# An antibody Fv against the J domain of yeast DnaJ-like protein 1

Target, the J domain of Saccharomyces cerevisiae DnaJ-like protein 1: DTEYYDLLGVSTTASSIEIKKAYRKKSIQEHPDKNPNDPTATERFQAISEAYQVLGDDDLRAKYDKYGRK

Starting Fv: VH: EVQLQQSGPELEKPGASVKISCKASGYNFSLSDINWVKQSNGKSLEWIGNIDDDGEYISYNQKFKGRATLTVDKSSSTAYMQLKSLTSEDSAVYYCARSLGPFSPFDYWGQGTTLTVSS VL: DIQMTQSPASLSASVGETVTITCRASKNIFNNVAWYQQKQGKSPQLLVYNAKNLKEGVPSRFSGSGSGTQFSLKINSLQPEDFGSYYCQHSFYFVSTFGGGTKLEIK

Structure prediction before any mutation:
Amino acid sequence: DTEYYDLLGVSTTASSIEIKKAYRKKSIQEHPDKNPNDPTATERFQAISEAYQVLGDDDLRAKYDKYGRK
Amino acid sequence: EVQLQQSGPELEKPGASVKISCKASGYNFSLSDINWVKQSNGKSLEWIGNIDDDGEYISYNQKFKGRATLTVDKSSSTAYMQLKSLTSEDSAVYYCARSLGPFSPFDYWGQGTTLTVSS
Amino acid sequence: DIQMTQSPASLSASVGETVTITCRASKNIFNNVAWYQQKQGKSPQLLVYNAKNLKEGVPSRFSGSGSGTQFSLKINSLQPEDFGSYYCQHSFYFVSTFGGGTKLEIK
């Protein structure tokens, strides 16, 4: 399962630092305040945030890599 | 185990400055931001600002802009908040708190630093 | 500016009761709400994030709900260790704002 990595636009082998930088960039770009006329902006922003909740935590990332999304 | 250890209590006079430290341990400092929060009268919580691990991204509550300065020393995993031009209304407990990025909750908090400003 | 209006400001309850604390945002913050517990003399501790997700180690008697502008924290079957202050928070619009707090006291 690579969905969270795809949402952040990073490799499944990305370092934790690369993941943090990707999240900061993606979350700012996709924020609803930056995309006021896009009806899908909120859903995309929330998906990016969910991906980072998992991939930005070493323990949760390890579980995700092993078991996928639960 | 994630820990944020803050510097001790401060007693200052109006017009002075104070610098409070927050040393992080038990995790990779590069993976998170440090936020600063003021608690007045043991009750009200106000966010002061956020700084990332190397100081490249800093944001401030408008109320504290120009008076608060956030810095980090990445090599020591320590964040700092300097507050200048102190008044008695700055008397409060100040916390540092970790977040894993922008728009994220504050998952670990320091023990707090009491600042007393009196003439 | 986004305000977080939290109610009630204080609440008395007995061990074993169920209580609900509410938080209203002045603007849509979607699910970007966290709830914190602060025991007297201690720092705040995260209980709930993204409106409904419990932080690891938080007892299941705590639950969060809501979206948009209306949010609640529910504590089922209060235990002695649950008395203290509770705060809601958002970090959605590049700033963070806390609610005014709810002091939960033993009846």

The site was a mostly helical surface. Target Lys20, Lys21 and Arg24 formed a basic patch, Tyr23, Ile28, Phe45 and Tyr52 offered hydrophobic surface, and His31, Pro32 and Asp33 lay along one edge. At the start, VH Asp33 and VH Asp53 paired with the basic patch, VH Pro102 and VH Phe103 covered the middle, and CDR-L3 met the His31 edge.

Every structure and binding effect here was predicted by computer, not measured. Binder residues are marked VH or VL, and unmarked residues are the target's. Numbering is sequential along each chain and follows no antibody scheme.

## CDR-H1 and the His31 edge

VH Ser30Leu with VH Leu31Ala scored above the starting design and became the running best. VH Leu30 kept the serine's contact with Ile17, though not its backbone hydrogen bond to Lys20, while VH Ala31 only grazed Ser16, where the leucine had rested. A hydrophobic neighbor may have suited Ile17, but neither mutation was tested alone.

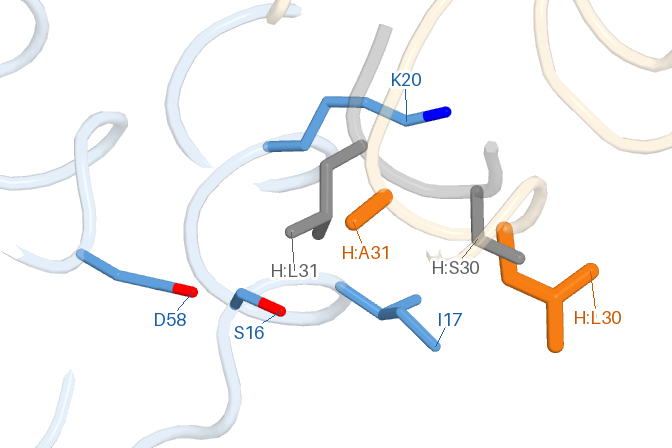
VH Ser30Leu and VH Leu31Ala with target Ser16, Ile17 and Lys20; old side chains are gray, new ones orange and target residues blue. Here and below, any dashes link polar atoms that lie close in one sampled model; the text goes by what most predictions agree on, which may be fewer bonds.

The combination of VH Asp52Asn, VH Ser104Asp and VL Phe92Glu scored far below the running best. No reliable pose emerged, so there were no new contacts to inspect. VL Phe92 had been lying against Phe45 and Gln46, and VH Ser104 had skimmed Tyr52. Putting carboxylates beside those aromatic rings may have been costly, as may removing the VH Asp52 charge near the basic patch.

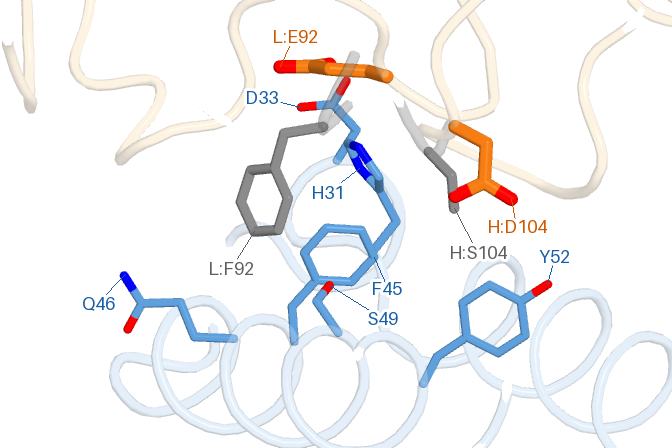
VL Phe92Glu and VH Ser104Asp with target His31, Phe45, Gln46 and Tyr52.

A variant carrying VH Ser104Thr, VL Phe92Tyr and VL Tyr93Ser scored above the running best and replaced it. In a shifted pose, VH Thr104, larger by a methyl group, met Tyr23 and Tyr52. VL Tyr92 lay along His31, Pro32 and Asp33, hydrogen bonding to Asp33 and, through the backbone, to His31. It thus covered the edge that VL Ser93 had vacated. Tyrosine's ring and hydroxyl plausibly suited this partly polar surface. VH Arg98 also gained a salt bridge to Asp57, while VH Asp33 lost its bridge to Arg24.

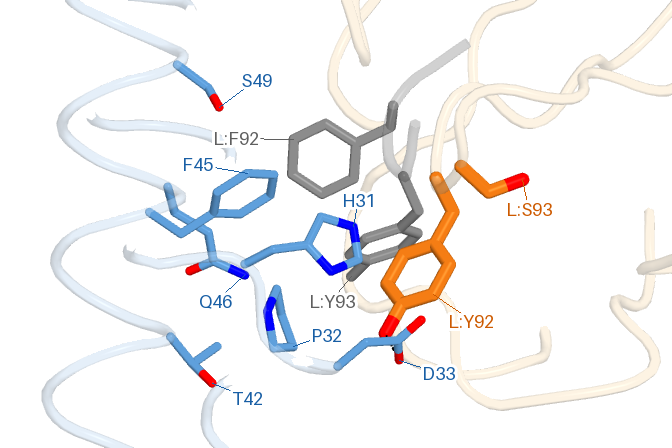
VL Phe92Tyr and VL Tyr93Ser with target His31, Pro32, Asp33 and Phe45.

VH Phe103Leu, VH Thr104Val and VL Tyr92Gln together scored far below the running best. In CDR-H3, VH Phe103 had spanned Ser27, Ile28, His31 and Phe45, whereas leucine reached only Phe45. VH Val104 lost Tyr23, VL Gln92 left the His31 edge for Phe45, and the pose moved. Giving up both aromatic side chains was a likely cause.

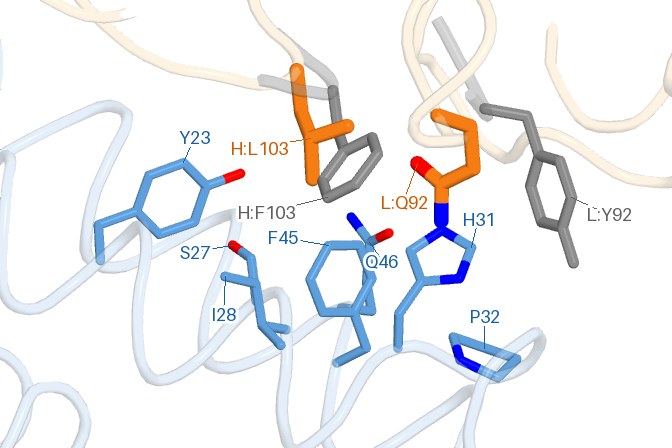
VH Phe103Leu and VL Tyr92Gln with target Ser27, Ile28, His31, Pro32 and Phe45.

Pairing VH Leu30Val with VL Tyr92Asp also scored far below the running best. The shorter valine only brushed Ile17. The aspartate retained just a faint contact with His31 and none of the tyrosine's hydrogen bonds, and its charge may have been unwelcome near Asp33. The pose shifted here too.

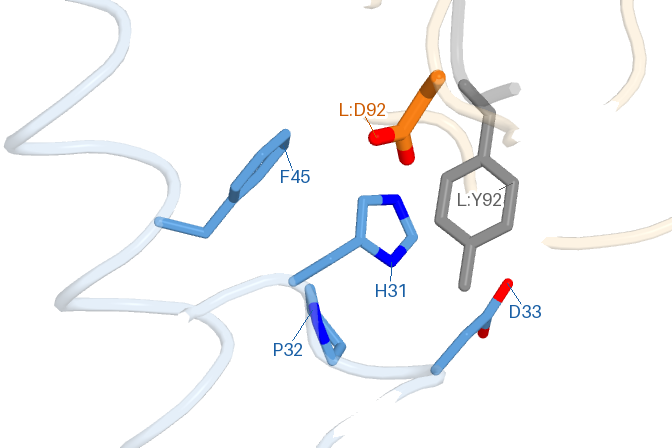
VL Tyr92Asp with target His31, Pro32, Asp33 and Phe45.

## The VH loops, from the basic patch to the center

On its own, VH Gly55Glu scored above the running best and was carried forward. Neither residue made a lasting target contact from this CDR-H2 position. Elsewhere, VH Asp52 gained a salt bridge to Lys20 and VH Asn28 a hydrogen bond to Ser16. The effect seemed indirect, perhaps through the shape of the loop.

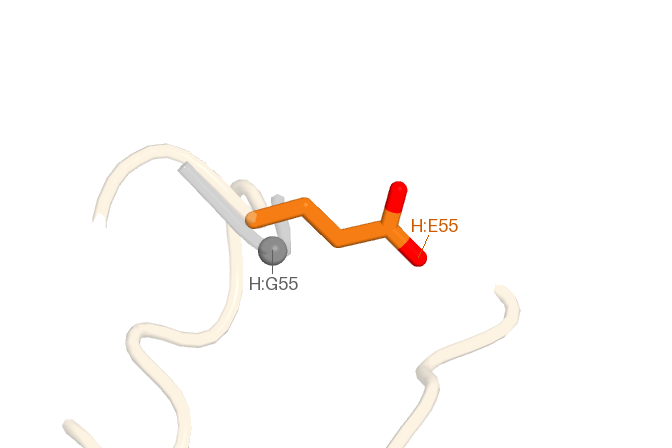
VH Gly55Glu, with no target residue close enough to be drawn.

With VH Ser32His and VL Ser96Tyr, the design scored far below the running best. VH His32 exchanged the serine's backbone hydrogen bond to Lys20 for one to the backbone of Gly56, and settled against that glycine. VL position 96 stayed clear of the target before and after, and VH Asn28 lost its bond to Ser16. These contacts did not explain so large a drop.

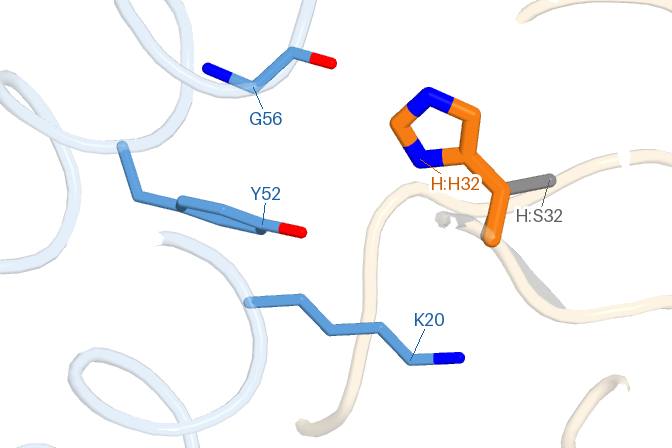
VH Ser32His with target Lys20, Tyr52 and Gly56.

The triple variant VH Asp33Trp, VH Phe103Leu and VH Thr104Lys scored far below the running best. The tryptophan leaned on Arg24 but could not replace the aspartate's salt bridge to Lys20. VH Leu103 again reached only Phe45, although VH Lys104 stayed against Tyr23 and Tyr52. With the pose displaced, the lost charge pair and the thinner central packing were both plausible causes.

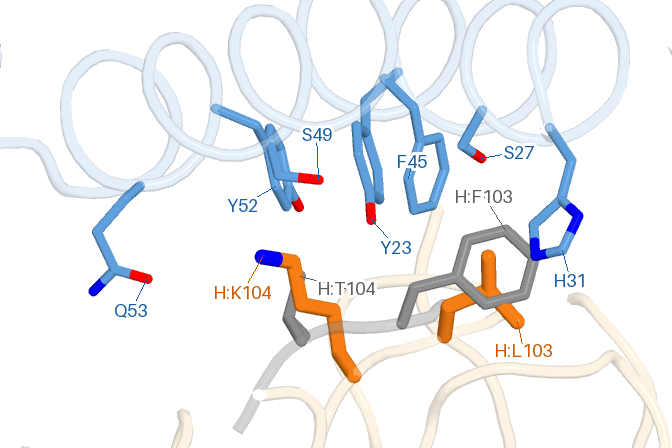
VH Phe103Leu and VH Thr104Lys with target Tyr23, Ser27, His31, Phe45 and Tyr52.

Replacing two CDR-H3 prolines, through VH Pro102Ser and VH Pro105Asn, gave a variant that scored far below the running best. VH Ser102 kept the backbone hydrogen bond to Tyr23 and added a hydrogen bond to Arg24, but lost the proline's packing against both. VH Asn105 let go of Gln53, and salt bridges rearranged elsewhere. The new polar contacts apparently could not make up for lost nonpolar surface, and the loop may also have become floppier.

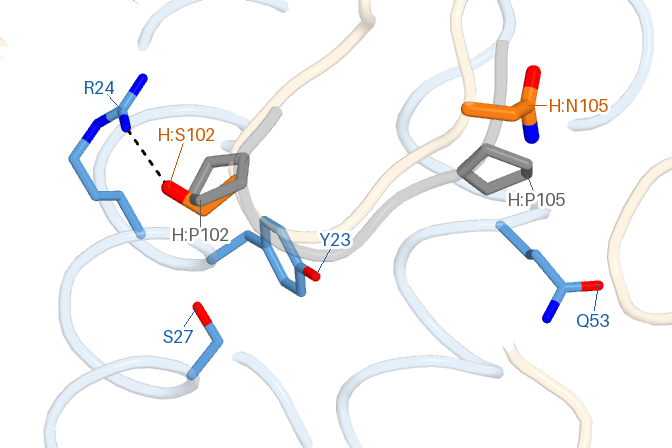
VH Pro102Ser and VH Pro105Asn with target Tyr23, Arg24, Ser27 and Gln53.

VH Arg98Tyr, VH Phe103Leu and VL Phe30Leu, made together, scored below the running best. The salt bridge from VH Arg98 to Asp57 disappeared, and VL Leu30 traded Pro32 for Phe45 while keeping Thr42. VH Leu103 once more touched only Phe45. That recurring loss suggested the center needed the broad phenylalanine ring, although this mutation was never made alone.

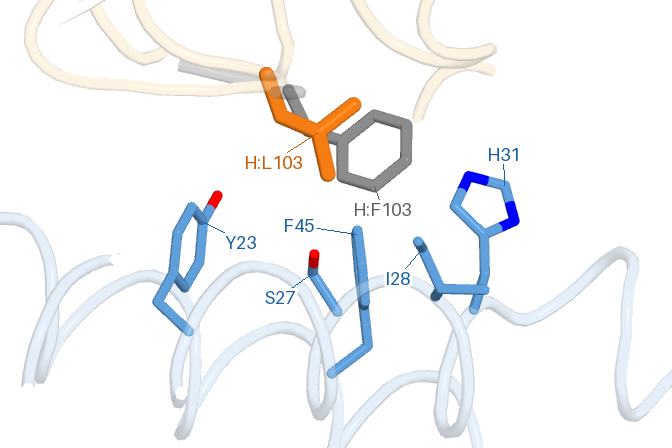
VH Phe103Leu with target Tyr23, Ser27, Ile28, His31 and Phe45.

## Around Ile28 and Ile17

The single mutation VL Phe94Trp scored below the running best. Both rings rested on Ile28, so the contacts gave no clear reason. The larger indole found no new partner and may simply have fitted less comfortably.

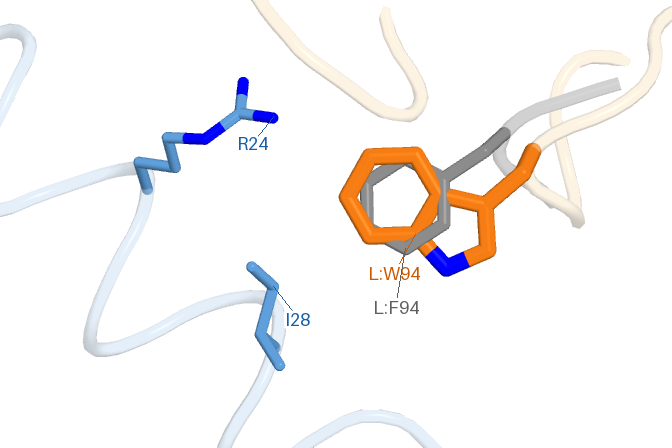
VL Phe94Trp with target Arg24 and Ile28.

A variant with VH Leu30Tyr, VH Asp52Pro and VH Asp53Glu scored about level with the running best, which stayed in place. VH Tyr30 lost Ile17 and the backbone hydrogen bond to Lys20 that the leucine had by then acquired. VH Pro52 gave up a salt bridge to Lys20, and VH position 53 remained marginal. In the shifted pose, VH Asp33 regained Arg24 and VH Tyr57 met Ile28. These may have compensated, but both also appeared in variants that fared much worse.

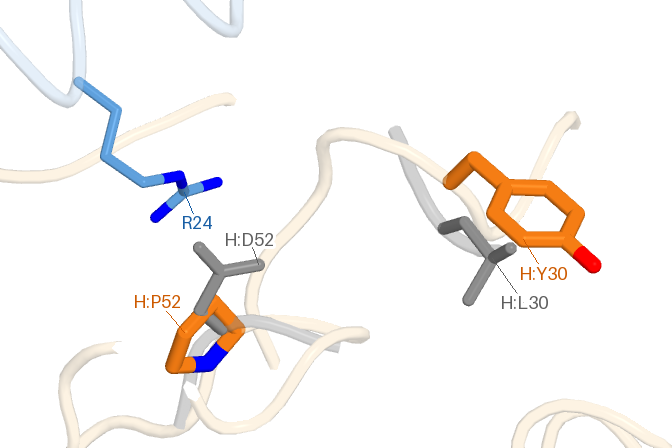
VH Leu30Tyr and VH Asp52Pro with target Arg24, the old binder laid onto the new pose.

Combining VH Ser32His, VH Asp53Thr, VH Pro102Ile and VL Phe30Leu scored above the running best, and all four were carried forward. VH Ile102 preserved the proline's contacts with Tyr23 and Arg24, including the backbone hydrogen bond, and extended to Ile28. A branched hydrocarbon plausibly suited the ring, arginine stem and isoleucine gathered there. VH His32 again engaged Gly56, VL Leu30 lay against Thr42, Phe45 and Gln46, and VH Thr53 stayed at the fringe of Lys20. VH Glu55 now touched Lys21, while VH Arg98 lost Asp57.

No single mutation could take the credit. Both VH Ser32His and VL Phe30Leu had appeared in lower-scoring variants, a reminder that a poor combination need not condemn each of its members.

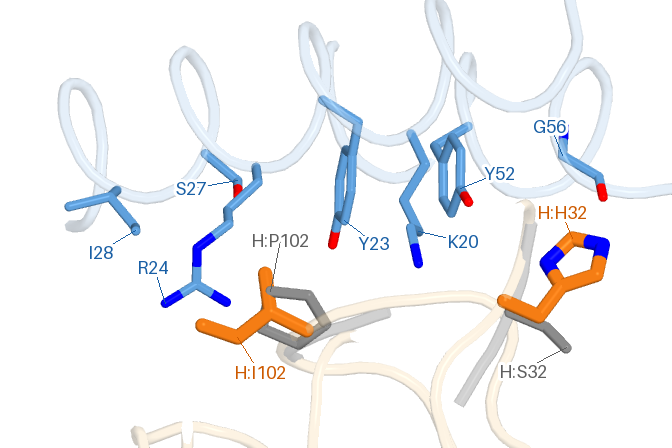
VH Pro102Ile and VH Ser32His with target Lys20, Tyr23, Arg24, Ile28 and Gly56.

## The rim and the tip of CDR-H3

VH Leu30Glu, VL Leu30Thr and VL Tyr92Ser jointly scored below the running best. The glutamate kept the leucine's contacts, and VL Thr30 touched Pro32 and Phe45 but left Thr42 and Gln46. VL Ser92 retained the backbone hydrogen bond to His31 while losing the ring's packing and the bond to Asp33. VH Ile102 also lost its packing against Tyr23. The smaller VL side chains seemed the likelier cause.

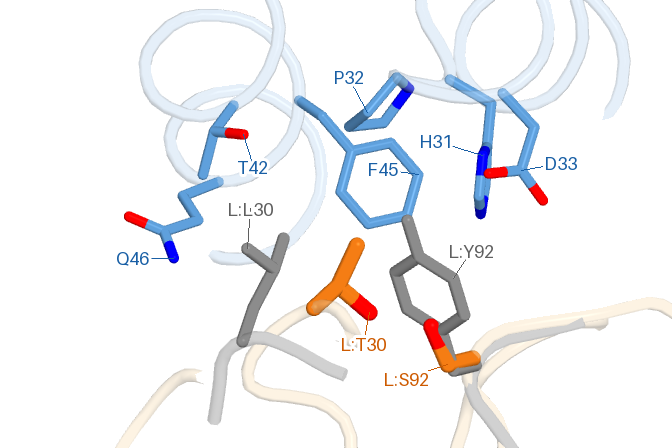
VL Leu30Thr and VL Tyr92Ser with target His31, Pro32, Asp33, Thr42, Phe45 and Gln46.

VH Glu55Leu scored about the same as the running best and was not adopted. Leucine lay against Lys21 just as glutamate had. This suggested that negative charge was not essential here, and that the earlier gain may have come from replacing glycine.

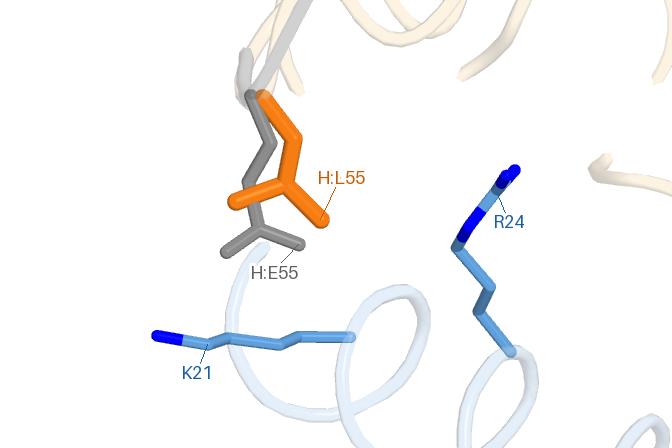
VH Glu55Leu with target Lys21 and Arg24.

VH Leu30Pro likewise scored level with the running best and was not kept. Proline preserved both the Ile17 contact and the backbone hydrogen bond to Lys20, so this position apparently did not depend on leucine itself.

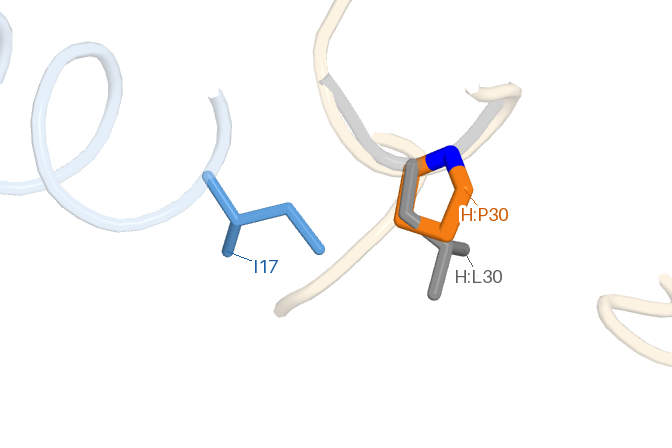
VH Leu30Pro with target Ile17.

Together, VH Gly101Tyr and VH Ile102Thr scored far below the running best. Where glycine had hardly made contact, tyrosine pressed against Tyr23, Arg24 and Tyr52 and hydrogen bonded to Arg24. However, VH Thr102 made no lasting contact, VH Phe103 lost Ile28, and VH His32 lost its bond to Gly56. The new ring may have crowded out its neighbors, or threonine may have been too small and polar for the site.

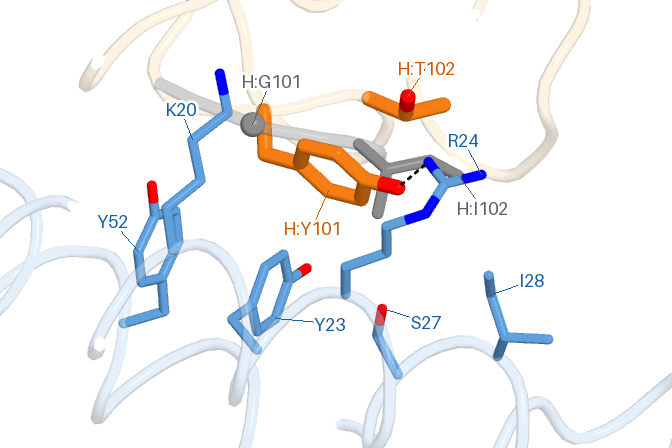
VH Gly101Tyr and VH Ile102Thr with target Tyr23, Arg24, Ile28 and Tyr52.

## What this target wants

The overall best was the variant that introduced VH Ile102. It scored far above the starting design, with a confidently predicted interface. It carried Ser30Leu, Leu31Ala, Ser32His, Asp53Thr, Gly55Glu, Pro102Ile and Ser104Thr in VH, and Phe30Leu, Phe92Tyr and Tyr93Ser in VL.

Final Fv: VH: EVQLQQSGPELEKPGASVKISCKASGYNFLAHDINWVKQSNGKSLEWIGNIDTDEEYISYNQKFKGRATLTVDKSSSTAYMQLKSLTSEDSAVYYCARSLGIFTPFDYWGQGTTLTVSS VL: DIQMTQSPASLSASVGETVTITCRASKNILNNVAWYQQKQGKSPQLLVYNAKNLKEGVPSRFSGSGSGTQFSLKINSLQPEDFGSYYCQHSYSFVSTFGGGTKLEIK

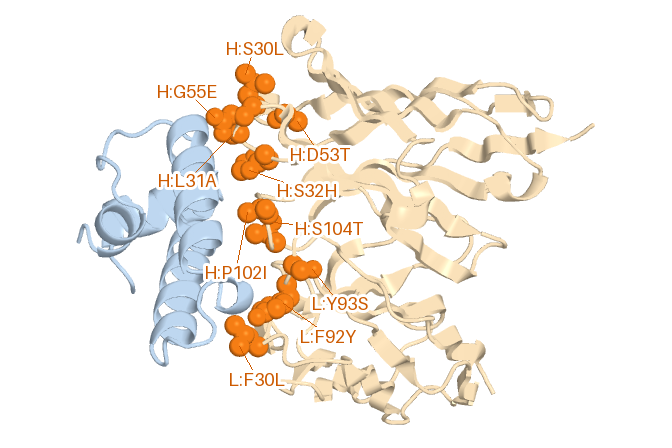
The final complex, with the target pale blue, the binder pale orange and side chains that differ from the start as orange spheres.

The predictions favored a nonpolar center: isoleucine or proline at VH 102 against Tyr23 and Arg24, and phenylalanine at VH 103 across Ser27, Ile28, His31 and Phe45. Beside them, the best design had glycine at VH 101, threonine at VH 104 against Tyr23, and VH Leu100 on Tyr52. The His31 edge favored tyrosine at VL 92, hydrogen bonded to Asp33, and Ile28 favored phenylalanine over tryptophan at VL 94. VH Asp33 and VH Asp52 paired with Lys20, though the latter appeared replaceable. VH 30 and VH 55 tolerated more than one kind of side chain.

The predictions argued against small polar residues at VH 102, leucine at VH 103, nonaromatic residues at VL 92, and added bulk at VH 33 or VH 101, although all of that evidence came from combined mutations. Overall, they favored preserving the central packing over trading it for extra hydrogen bonds or salt bridges.